# Nanobody contacts with an Acinetobacter DUF2314 protein

The target is a DUF2314 domain-containing protein from Acinetobacter, possibly a single domain of it, and the binder is a 121-residue nanobody. All structures and changes in binding described here come from computer prediction, with no laboratory measurement.

Target sequence: MYSLLDCIAQNNEHPTTFHIPDAEDIAQLKVGDFAKIVFLYDETVHTPHGVPVNSERMWIKITEINNSEFKGELDNEPNNKKLSLGMDIKFETKHICNVNFN

Starting nanobody: QVQLVETGGGSVQAGDSLTLSCAASERIFSFDELGWYRQVPGKEREPVAALFLGIGSTNYADSVEGRFTISRDNAKNTMYLRMSSLKPEDTAVYYCAADRYLPRGKKEYYWGQGTQVTVSS

The two are predicted to dock like this:
Amino acid sequence: MYSLLDCIAQNNEHPTTFHIPDAEDIAQLKVGDFAKIVFLYDETVHTPHGVPVNSERMWIKITEINNSEFKGELDNEPNNKKLSLGMDIKFETKHICNVNFN
Amino acid sequence: QVQLVETGGGSVQAGDSLTLSCAASERIFSFDELGWYRQVPGKEREPVAALFLGIGSTNYADSVEGRFTISRDNAKNTMYLRMSSLKPEDTAVYYCAADRYLPRGKKEYYWGQGTQVTVSS
Repeated sequence: MYSLLDCIAQNNEHPTTFHIPDAEDIAQLKVGDFAKIVFLYDETVHTPHGVPVNSERMWIKITEINNSEFKGELDNEPNNKKLSLGMDIKFETKHICNVNFN
Repeated sequence: QVQLVETGGGSVQAGDSLTLSCAASERIFSFDELGWYRQVPGKEREPVAALFLGIGSTNYADSVEGRFTISRDNAKNTMYLRMSSLKPEDTAVYYCAADRYLPRGKKEYYWGQGTQVTVSS
């Protein structure tokens, strides 16, 4: 099981070490662009050559935008095998920690 | 290309403290995971500590828990491994590492060249 980090809340608590995009950059996102999301795991997940992880920060290719709500497809191969490349992910503006325009 | 360079290694006595530094040629916050690994000759490289930049969480190998601390200074583009209560078993070459996910299915990994830590009893 997983949840998504509220990146606005995280930035408020850790402003010098956790960054979020400007509101203008988020407002410019379109279908086909990418948003970076932090996945939080209930259990630690083993990695091939590292310490176990309880989160992964991965890119989503946006497929739908409706105001502050987004849908997209997981664009990286996760270490958590309950997730998969291309999996549909729903998220909100508050979950975005980075953007990349296609 | 991204370069990571370790400094701060050396010879110390059991019980001493030592801090390793890893300077990056890019901004530290462009990575998703920062880590320290170590290798004793003839053995596989093993993970020591990791810092996950999403939530700022850290994890440590059982053998170093409570003694080592990974940290970073974004302004200096440097990560650190503070080692206290050092034991002869901590003798190894220490490597810093960084990785990140990129859009379009990419992931990049980077390693430093290593710095020797020797702990005498």

Residues are numbered sequentially along each chain, not by an antibody scheme. In the starting design, CDR3 residues 101 to 106 lie against the target's Phe34, Trp59 and the stretch from Asp75 to Glu77. In CDR1, Asp32 forms salt bridges with target Lys36 and Arg57. CDR2 and the framework meet the target's strand from Gly50 to Ser55.

Each variant is made from, and compared with, the best design so far, called the parent. Mutated residues always belong to the binder, and the partners they touch belong to the target.

## CDR2 and the middle of CDR3

The first variant changes Phe52 to Leu in CDR2 and Lys106 to Arg in CDR3. Phe52 packs against Val53, and the Lys106 backbone hydrogen-bonds to Asn76. Predicted affinity rises, and this variant becomes the parent. Both contacts persist, and binder Ser57 gains a hydrogen bond to target Asn54. The smaller leucine may let CDR2 settle better, although the two mutations cannot be separated.

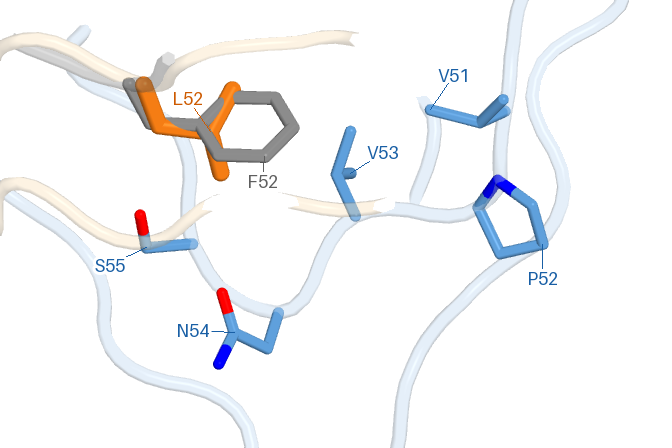
Phe52 to Leu near target Val51 to Ser55, with the old side chain gray, the new one orange and target residues blue. These views use one predicted model apiece and draw its polar contacts as dashes; some don't hold up in repeat predictions, and the text doesn't count them.

Next come Leu53 to Asp, Asn59 to Leu and Gly105 to His. Leu53 grazes Phe18 and Arg57, Asn59 rests on Val51 and Pro52, and Gly105 bonds backbone to backbone with Asp75. Computed binding goes down, so the parent stays. Leu59 shifts toward Val53 and His105 adds packing on Asp75 and Leu85, but binder Tyr37 loses its hold on target His49 and Gly50. The new contacts may come at the cost of fit elsewhere.

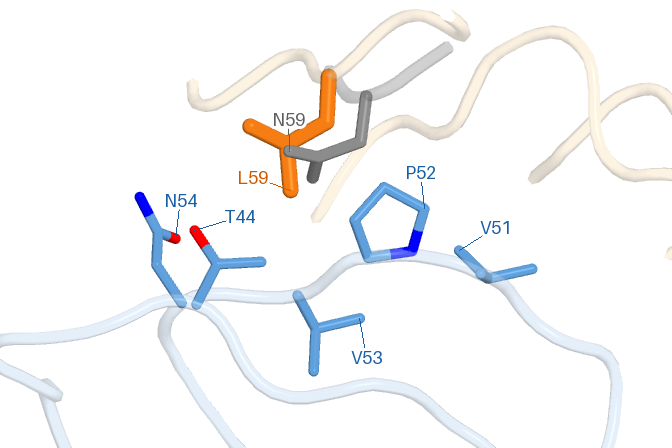
Asn59 to Leu beside target Val51, Pro52 and Val53.

Leu53 to Trp is then combined with Ile55 to Thr and Leu102 to Ile. Leu53 makes only glancing contact, Ile55 packs on Ser55, and the Leu102 backbone bonds to Asn76. The modelled interaction gets much weaker. Trp53 lies against Arg57, Thr55 makes little contact, and binder Arg106 loses its bond to Asn76. Branching near the backbone at 102 could disturb CDR3, or the tryptophan could crowd CDR2.

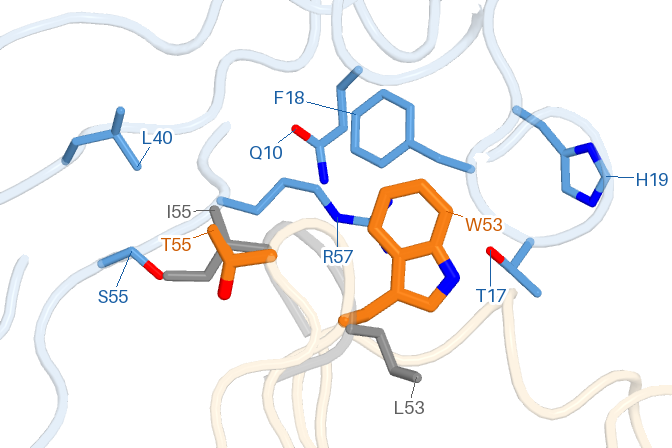
Ile55 to Thr and Leu53 to Trp near target Gln10, Phe18, Ser55 and Arg57.

Another variant carries Leu52 to Asn, Gly54 to Trp and Pro103 to Tyr. Leu52 covers Val53, Gly54 skims a surface that includes Phe18 and Arg57, and Pro103 sits on Phe34, Trp59 and Asn100. It comes out far behind in the prediction, with no reliable binding pose. Either large ring might clash, and asparagine is a poor partner for valine.

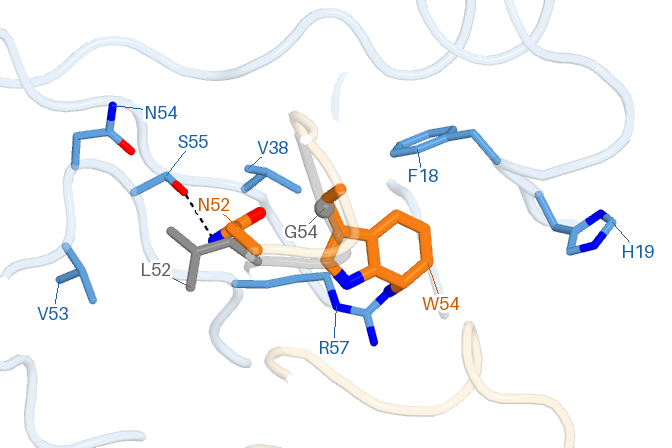
Gly54 to Trp and Leu52 to Asn near target Phe18, Val38, Val53 and Arg57.

Leu52 to Phe, a reversal over Val53, accompanies Tyr101 to Trp and Gly105 to Thr. Tyr101 hydrogen-bonds to Glu56 and packs on Met58 and Asn76, while Gly105 pairs with Asp75. Predicted affinity falls, and the parent stands. Trp101 packs on Asn76 and Glu77 without the Glu56 bond, Thr105 reaches Leu85, and binder Ser57 loses its bond to Asn54. Any of the three mutations could be responsible.

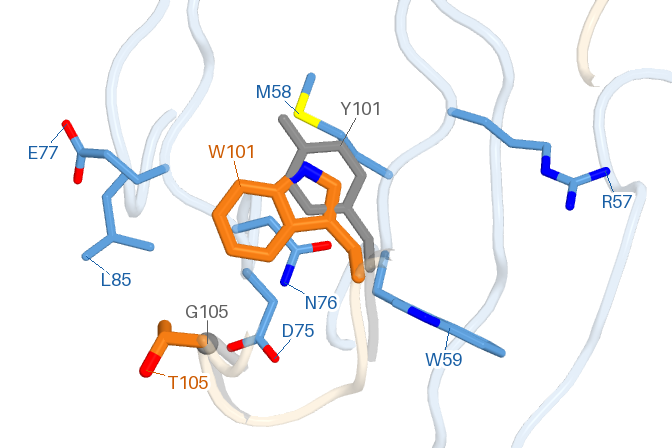
Tyr101 to Trp and Gly105 to Thr near target Met58, Trp59, Asp75, Glu77 and Leu85.

Three CDR3 mutations follow: Asp99 to Phe, Pro103 to Val and Arg104 to Tyr. Asp99 has no lasting partner, Pro103 occupies the Phe34 and Trp59 patch, and Arg104 packs on Phe34 and bonds to Asp75 and Asn102. Computed binding goes up, and all three are carried forward. Val103 and Tyr104 keep the old contacts, Phe99 still has none, and binder Trp111 now meets target His49. Tyrosine plausibly suits Phe34 as a ring partner, while Phe99 may help shape the loop.

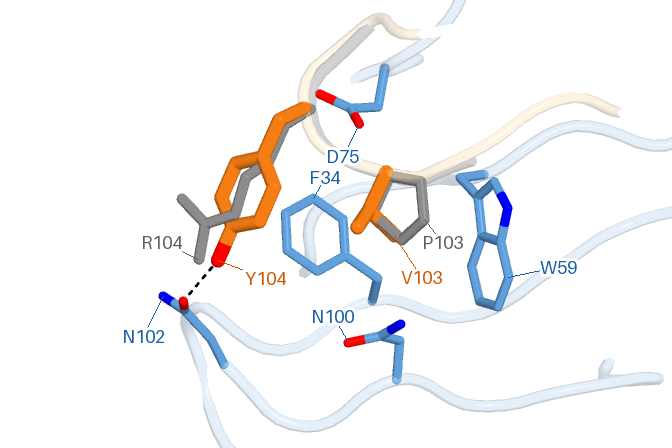
Pro103 to Val and Arg104 to Tyr with target Phe34, Trp59, Asp75, Asn100 and Asn102.

Gly54 to Arg, at the lightly touching CDR2 glycine, is paired with Tyr104 to Phe, at the residue spanning Phe34 and Asn102. The modelled interaction gets far weaker, and no dependable pose emerges. Phenylalanine lacks the hydroxyl for bonding to Asn102, while Arg54 would bring bulk and like charge close to target Arg57. Either could explain the loss.

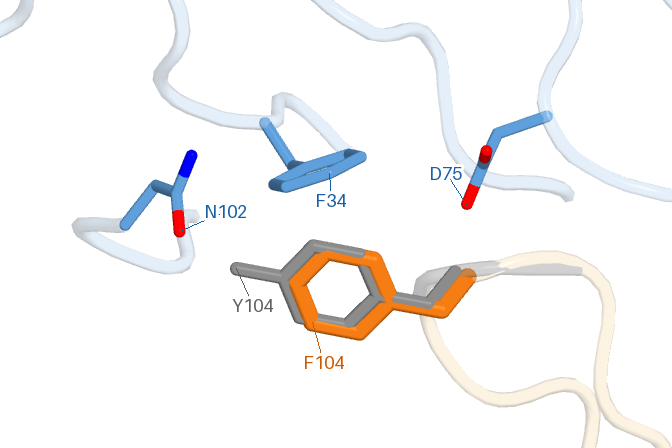
Tyr104 to Phe near target Phe34, Asp75 and Asn102.

## CDR1 and the contacts around target Arg57

Phe29 to Ser in CDR1 joins Ile55 to Glu and Tyr101 to Asn. Phe29 packs on His19, Ile55 now only brushes its neighbours, and Tyr101 contacts Glu56, Met58, Asn76 and Glu77. Predicted affinity is about level, and the parent is retained. Ser29 leaves His19, Glu55 bonds to Gln10 and Ser55, and Asn101 bonds to Lys36, Arg57 and Trp59. New polar contacts may offset the lost ring packing.

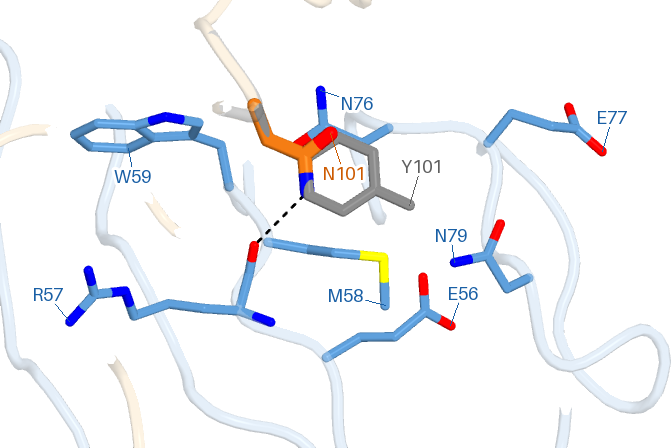
Tyr101 to Asn amid target Glu56, Arg57, Met58, Trp59 and Asn76.

Asp32 to Tyr alters the partner of Lys36 and Arg57, and Tyr109 to Phe alters a CDR3 ring resting on His49. This variant comes out behind in the prediction. Tyr32 offers only a backbone bond to Arg57, and Phe109 loses steady contact. Binder Glu33 takes up a salt bridge with Arg57, but apparently does not make up for these losses.

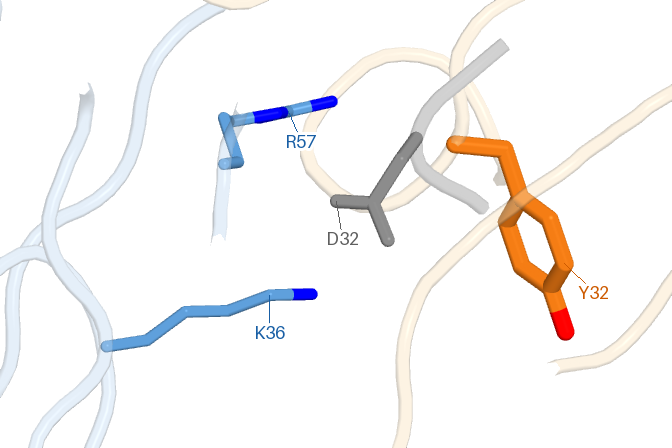
Asp32 to Tyr beside target Lys36 and Arg57.

Ile55 to Thr and Tyr101 to Trp return, now with Lys107 to Gln. Ile55 is in loose contact, Tyr101 bonds to Glu56 and packs on Met58, and Lys107 has no regular partner. The modelled interaction gets stronger, making this the new parent. The Thr55 backbone bonds to Gln10, Trp101 spreads across Arg57, Met58, Asn76 and Glu77, and Gln107 grazes Glu77. Thr55 and Trp101 each appeared in a losing variant earlier, so their effects may depend on context or have been masked by other mutations.

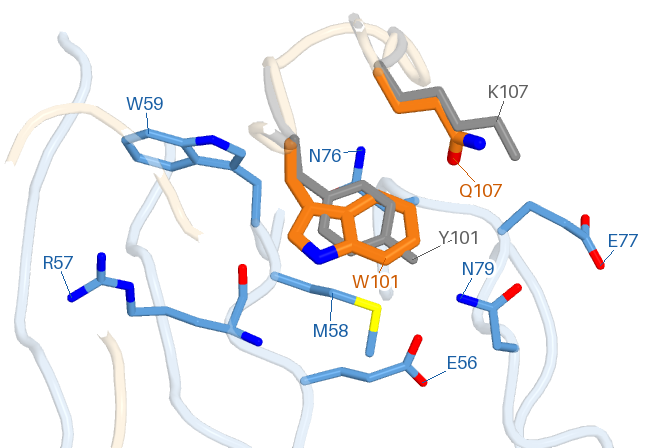
Tyr101 to Trp and Lys107 to Gln near target Arg57, Met58, Asn76 and Glu77.

## The CDR3 backbone and its neighbours

The next set is Phe29 to Tyr, Tyr104 to Glu and Arg106 to Asn. The old residues engage His19, Phe34 with Asn102, and Asn76, respectively. Computed binding goes down sharply. Tyr29 leaves His19, Glu104 keeps only the backbone bond to Asp75, and Asn106 scarcely reaches Asn76. Weakening two CDR3 attachments at once is a likely cause.

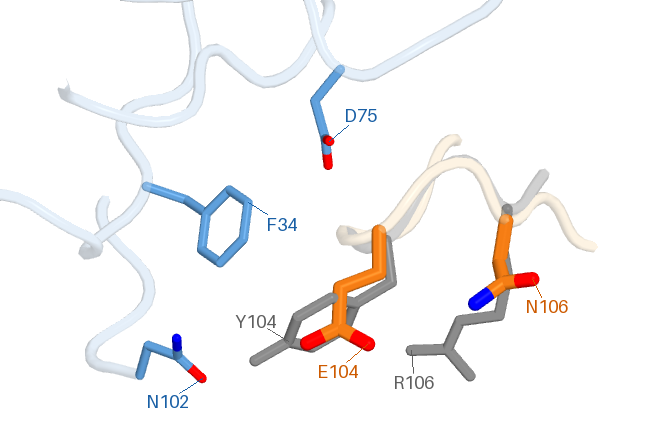
Tyr104 to Glu and Arg106 to Asn, with target Phe34, Asp75 and Asn102.

Phe31 to Tyr, Gly105 to Leu and Arg106 to Leu change residues whose backbones bond to Arg57, Asp75 and Asn76, respectively. Predicted affinity falls steeply, and the binder cannot be placed with confidence. Side chains influence backbone shape, so the two leucines may distort this turn of CDR3, although Tyr31 cannot be excluded.

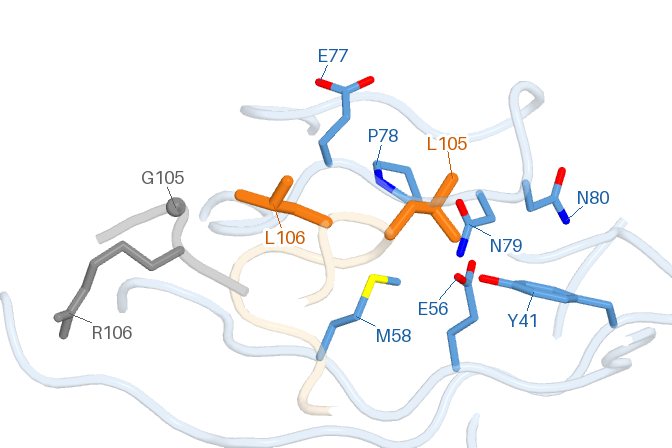
Gly105 to Leu and Arg106 to Leu, overlaid on the parent's pose, with target Glu56, Met58, Glu77 and Asn79.

Phe29 to Ser, over His19, is tried with Trp101 to Tyr, over Arg57 and Met58. Computed binding is essentially unchanged, and the parent stays. Ser29 gives up His19, while Tyr101 restores the Glu56 bond. This suggests that the His19 contact is dispensable and that either ring serves at 101.

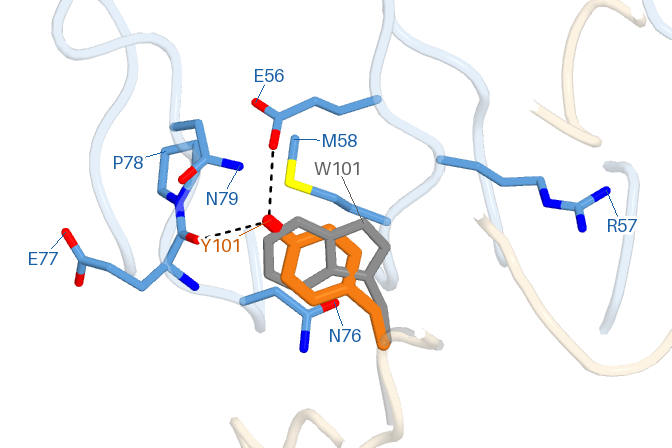
Trp101 to Tyr near target Glu56, Arg57, Met58, Asn76 and Glu77.

Asn59 to Met comes with Tyr104 to Thr and Gly105 to Thr. Asn59 bonds to the Pro52 backbone, Tyr104 spans Phe34 and Asn102, and Gly105 pairs with Asp75. The modelled interaction gets weaker. Met59 packs on Pro52 without the hydrogen bond, and Thr104 loses both Phe34 and Asn102. The added packing of Thr105 on Asp75 and Leu85 seems insufficient compensation.

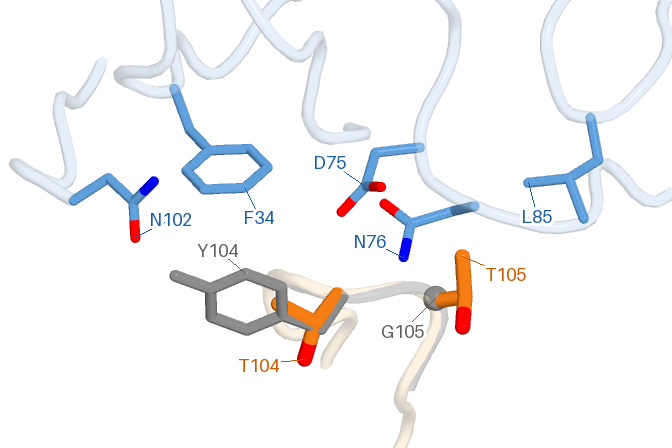
Gly105 to Thr and Tyr104 to Thr near target Phe34, Asp75, Leu85 and Asn102.

Gly56 to Asn, at a CDR2 position with no steady partner, accompanies Trp101 to Tyr and Val103 to Pro, which lie on Met58 and on Phe34 and Trp59, respectively. The variant draws level in the prediction and is not kept. Asn56 brushes Gln10, His14 and Thr17, Tyr101 regains Glu56, and Pro103 fills the same patch as valine. The earlier gain that included Val103 therefore probably owed more to Phe99 or Tyr104.

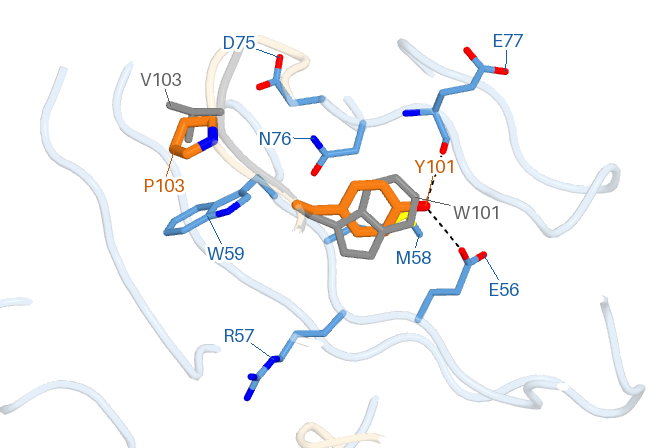
Trp101 to Tyr and Val103 to Pro along target Glu56 to Trp59 and Asp75 to Glu77.

Asp32 to Thr, Tyr104 to Val and Gly105 to Ala act on the partners of Lys36 and Arg57, of Phe34 and Asn102, and of Asp75. Computed binding goes far down, leaving no trustworthy pose. Removing a charge, a ring and the flexibility of glycine together probably undermines both CDR1 and CDR3.

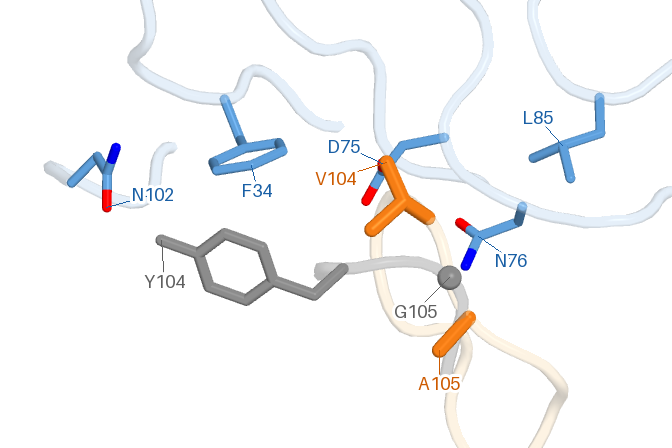
Tyr104 to Val and Gly105 to Ala, overlaid on the parent's pose, near target Phe34, Asp75 and Asn102.

## Loop contacts at target Gln10, Asn76 and His19

Thr55 to Ser and Leu102 to Tyr alter residues whose backbones bond to Gln10 and Asn76, respectively. Predicted affinity falls markedly. Both bonds disappear, and Tyr102 instead packs on Thr47, Val53 and Glu56. The larger ring may pull CDR3 out of position, though the serine could also contribute.

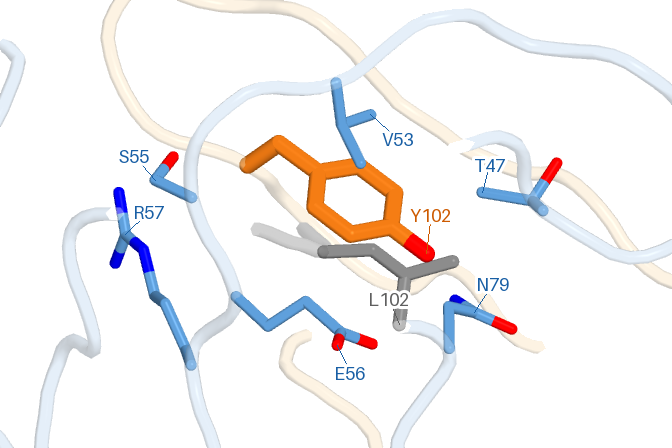
Leu102 to Tyr, with the parent overlaid on the variant's pose, near target Thr47, Val53 and Glu56.

Gly54 to Ser is combined with Arg106 to Tyr and Tyr109 to Asn. Gly54 skims Val38 and Arg57, Arg106 bonds to Asn76, and Tyr109 lies on His49. The variant comes out well behind in the prediction. Ser54 packs on Val38 and Arg57 and takes over the Gln10 bond from Thr55, but Tyr106 and Asn109 only graze their partners. Binder Trp101 also loses Met58 and Glu77, suggesting that CDR3 has loosened.

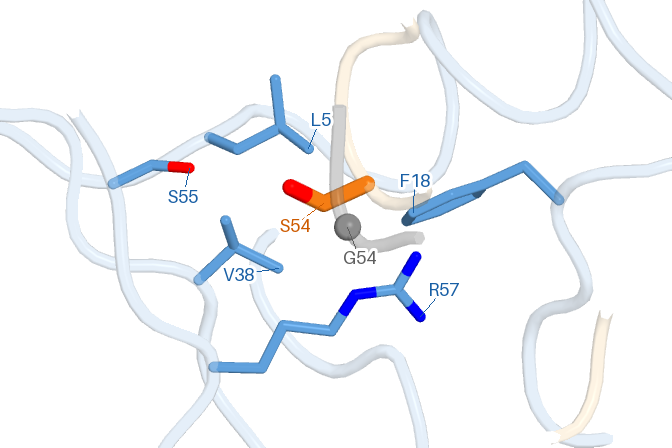
Gly54 to Ser near target Leu5, Phe18, Val38 and Arg57.

Phe29 to Asp, at the His19 contact, joins Trp101 to Tyr and Val103 to Pro, on either side of target Trp59. The modelled interaction holds about steady, and the parent is kept. Asp29 only brushes His19 and Arg57, Tyr101 bonds to Glu56, and Pro103 preserves the packing. All three positions again appear tolerant of these exchanges.

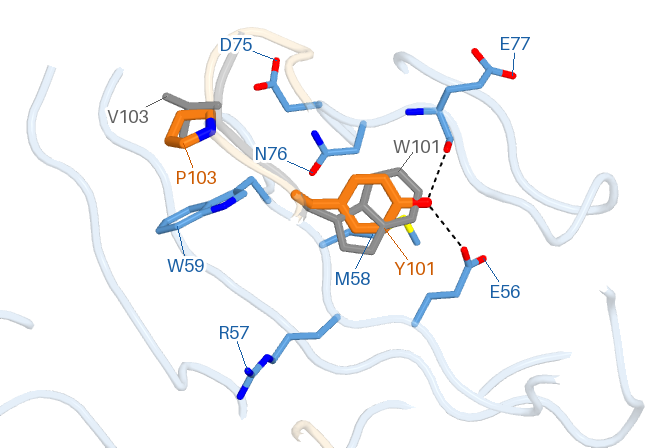
Trp101 to Tyr and Val103 to Pro near target Glu56, Met58, Trp59 and Asn76.

## What the target favors

The best design carries Phe52 to Leu, Ile55 to Thr, Asp99 to Phe, Tyr101 to Trp, Pro103 to Val, Arg104 to Tyr, Lys106 to Arg and Lys107 to Gln. Its predicted affinity is far above that of the starting design, and its interface is modelled with confidence.

Final nanobody: QVQLVETGGGSVQAGDSLTLSCAASERIFSFDELGWYRQVPGKEREPVAALLLGTGSTNYADSVEGRFTISRDNAKNTMYLRMSSLKPEDTAVYYCAAFRWLVYGRQEYYWGQGTQVTVSS

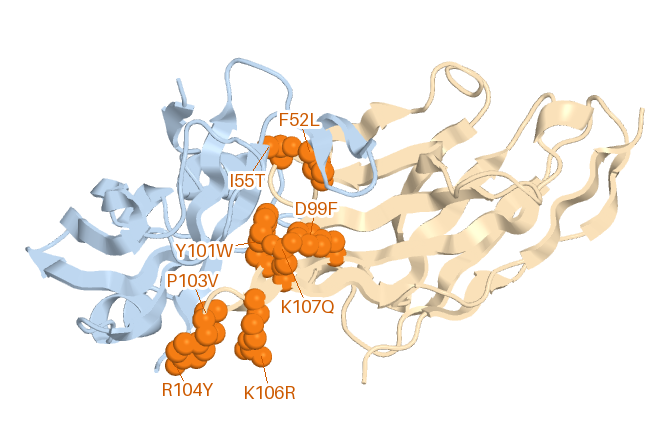
The whole final complex, with the target pale blue, the binder pale orange and side chains that differ from the start as orange spheres.

Because mutations always come in groups, preferences at single positions remain inferences. The predictions favor a CDR3 whose backbone bonds to target Asp75 and Asn76, supported by leucine at 102, glycine at 105 and arginine at 106. Binder position 104 does best with tyrosine, which both packs on target Phe34 and bonds to Asn102. Position 103 suits a compact nonpolar residue, valine or proline, against target Phe34 and Trp59. Position 101 accepts tryptophan or tyrosine, and even asparagine in one combination.

Around that core, the predictions favor binder Asp32 against target Lys36 and Arg57, Leu52 on target Val53, Asn59 bonding to the target's Pro52 backbone, and Tyr109 on target His49. Binder positions 29 and 55 appear more permissive. Every variant that replaces binder Leu53, Gly54, Leu102 or Gly105 has lower computed binding, even when it adds contacts. The predictions thus argue against adding side chains at those two glycines, removing the charge at 32, or trading CDR3 backbone bonds for extra packing.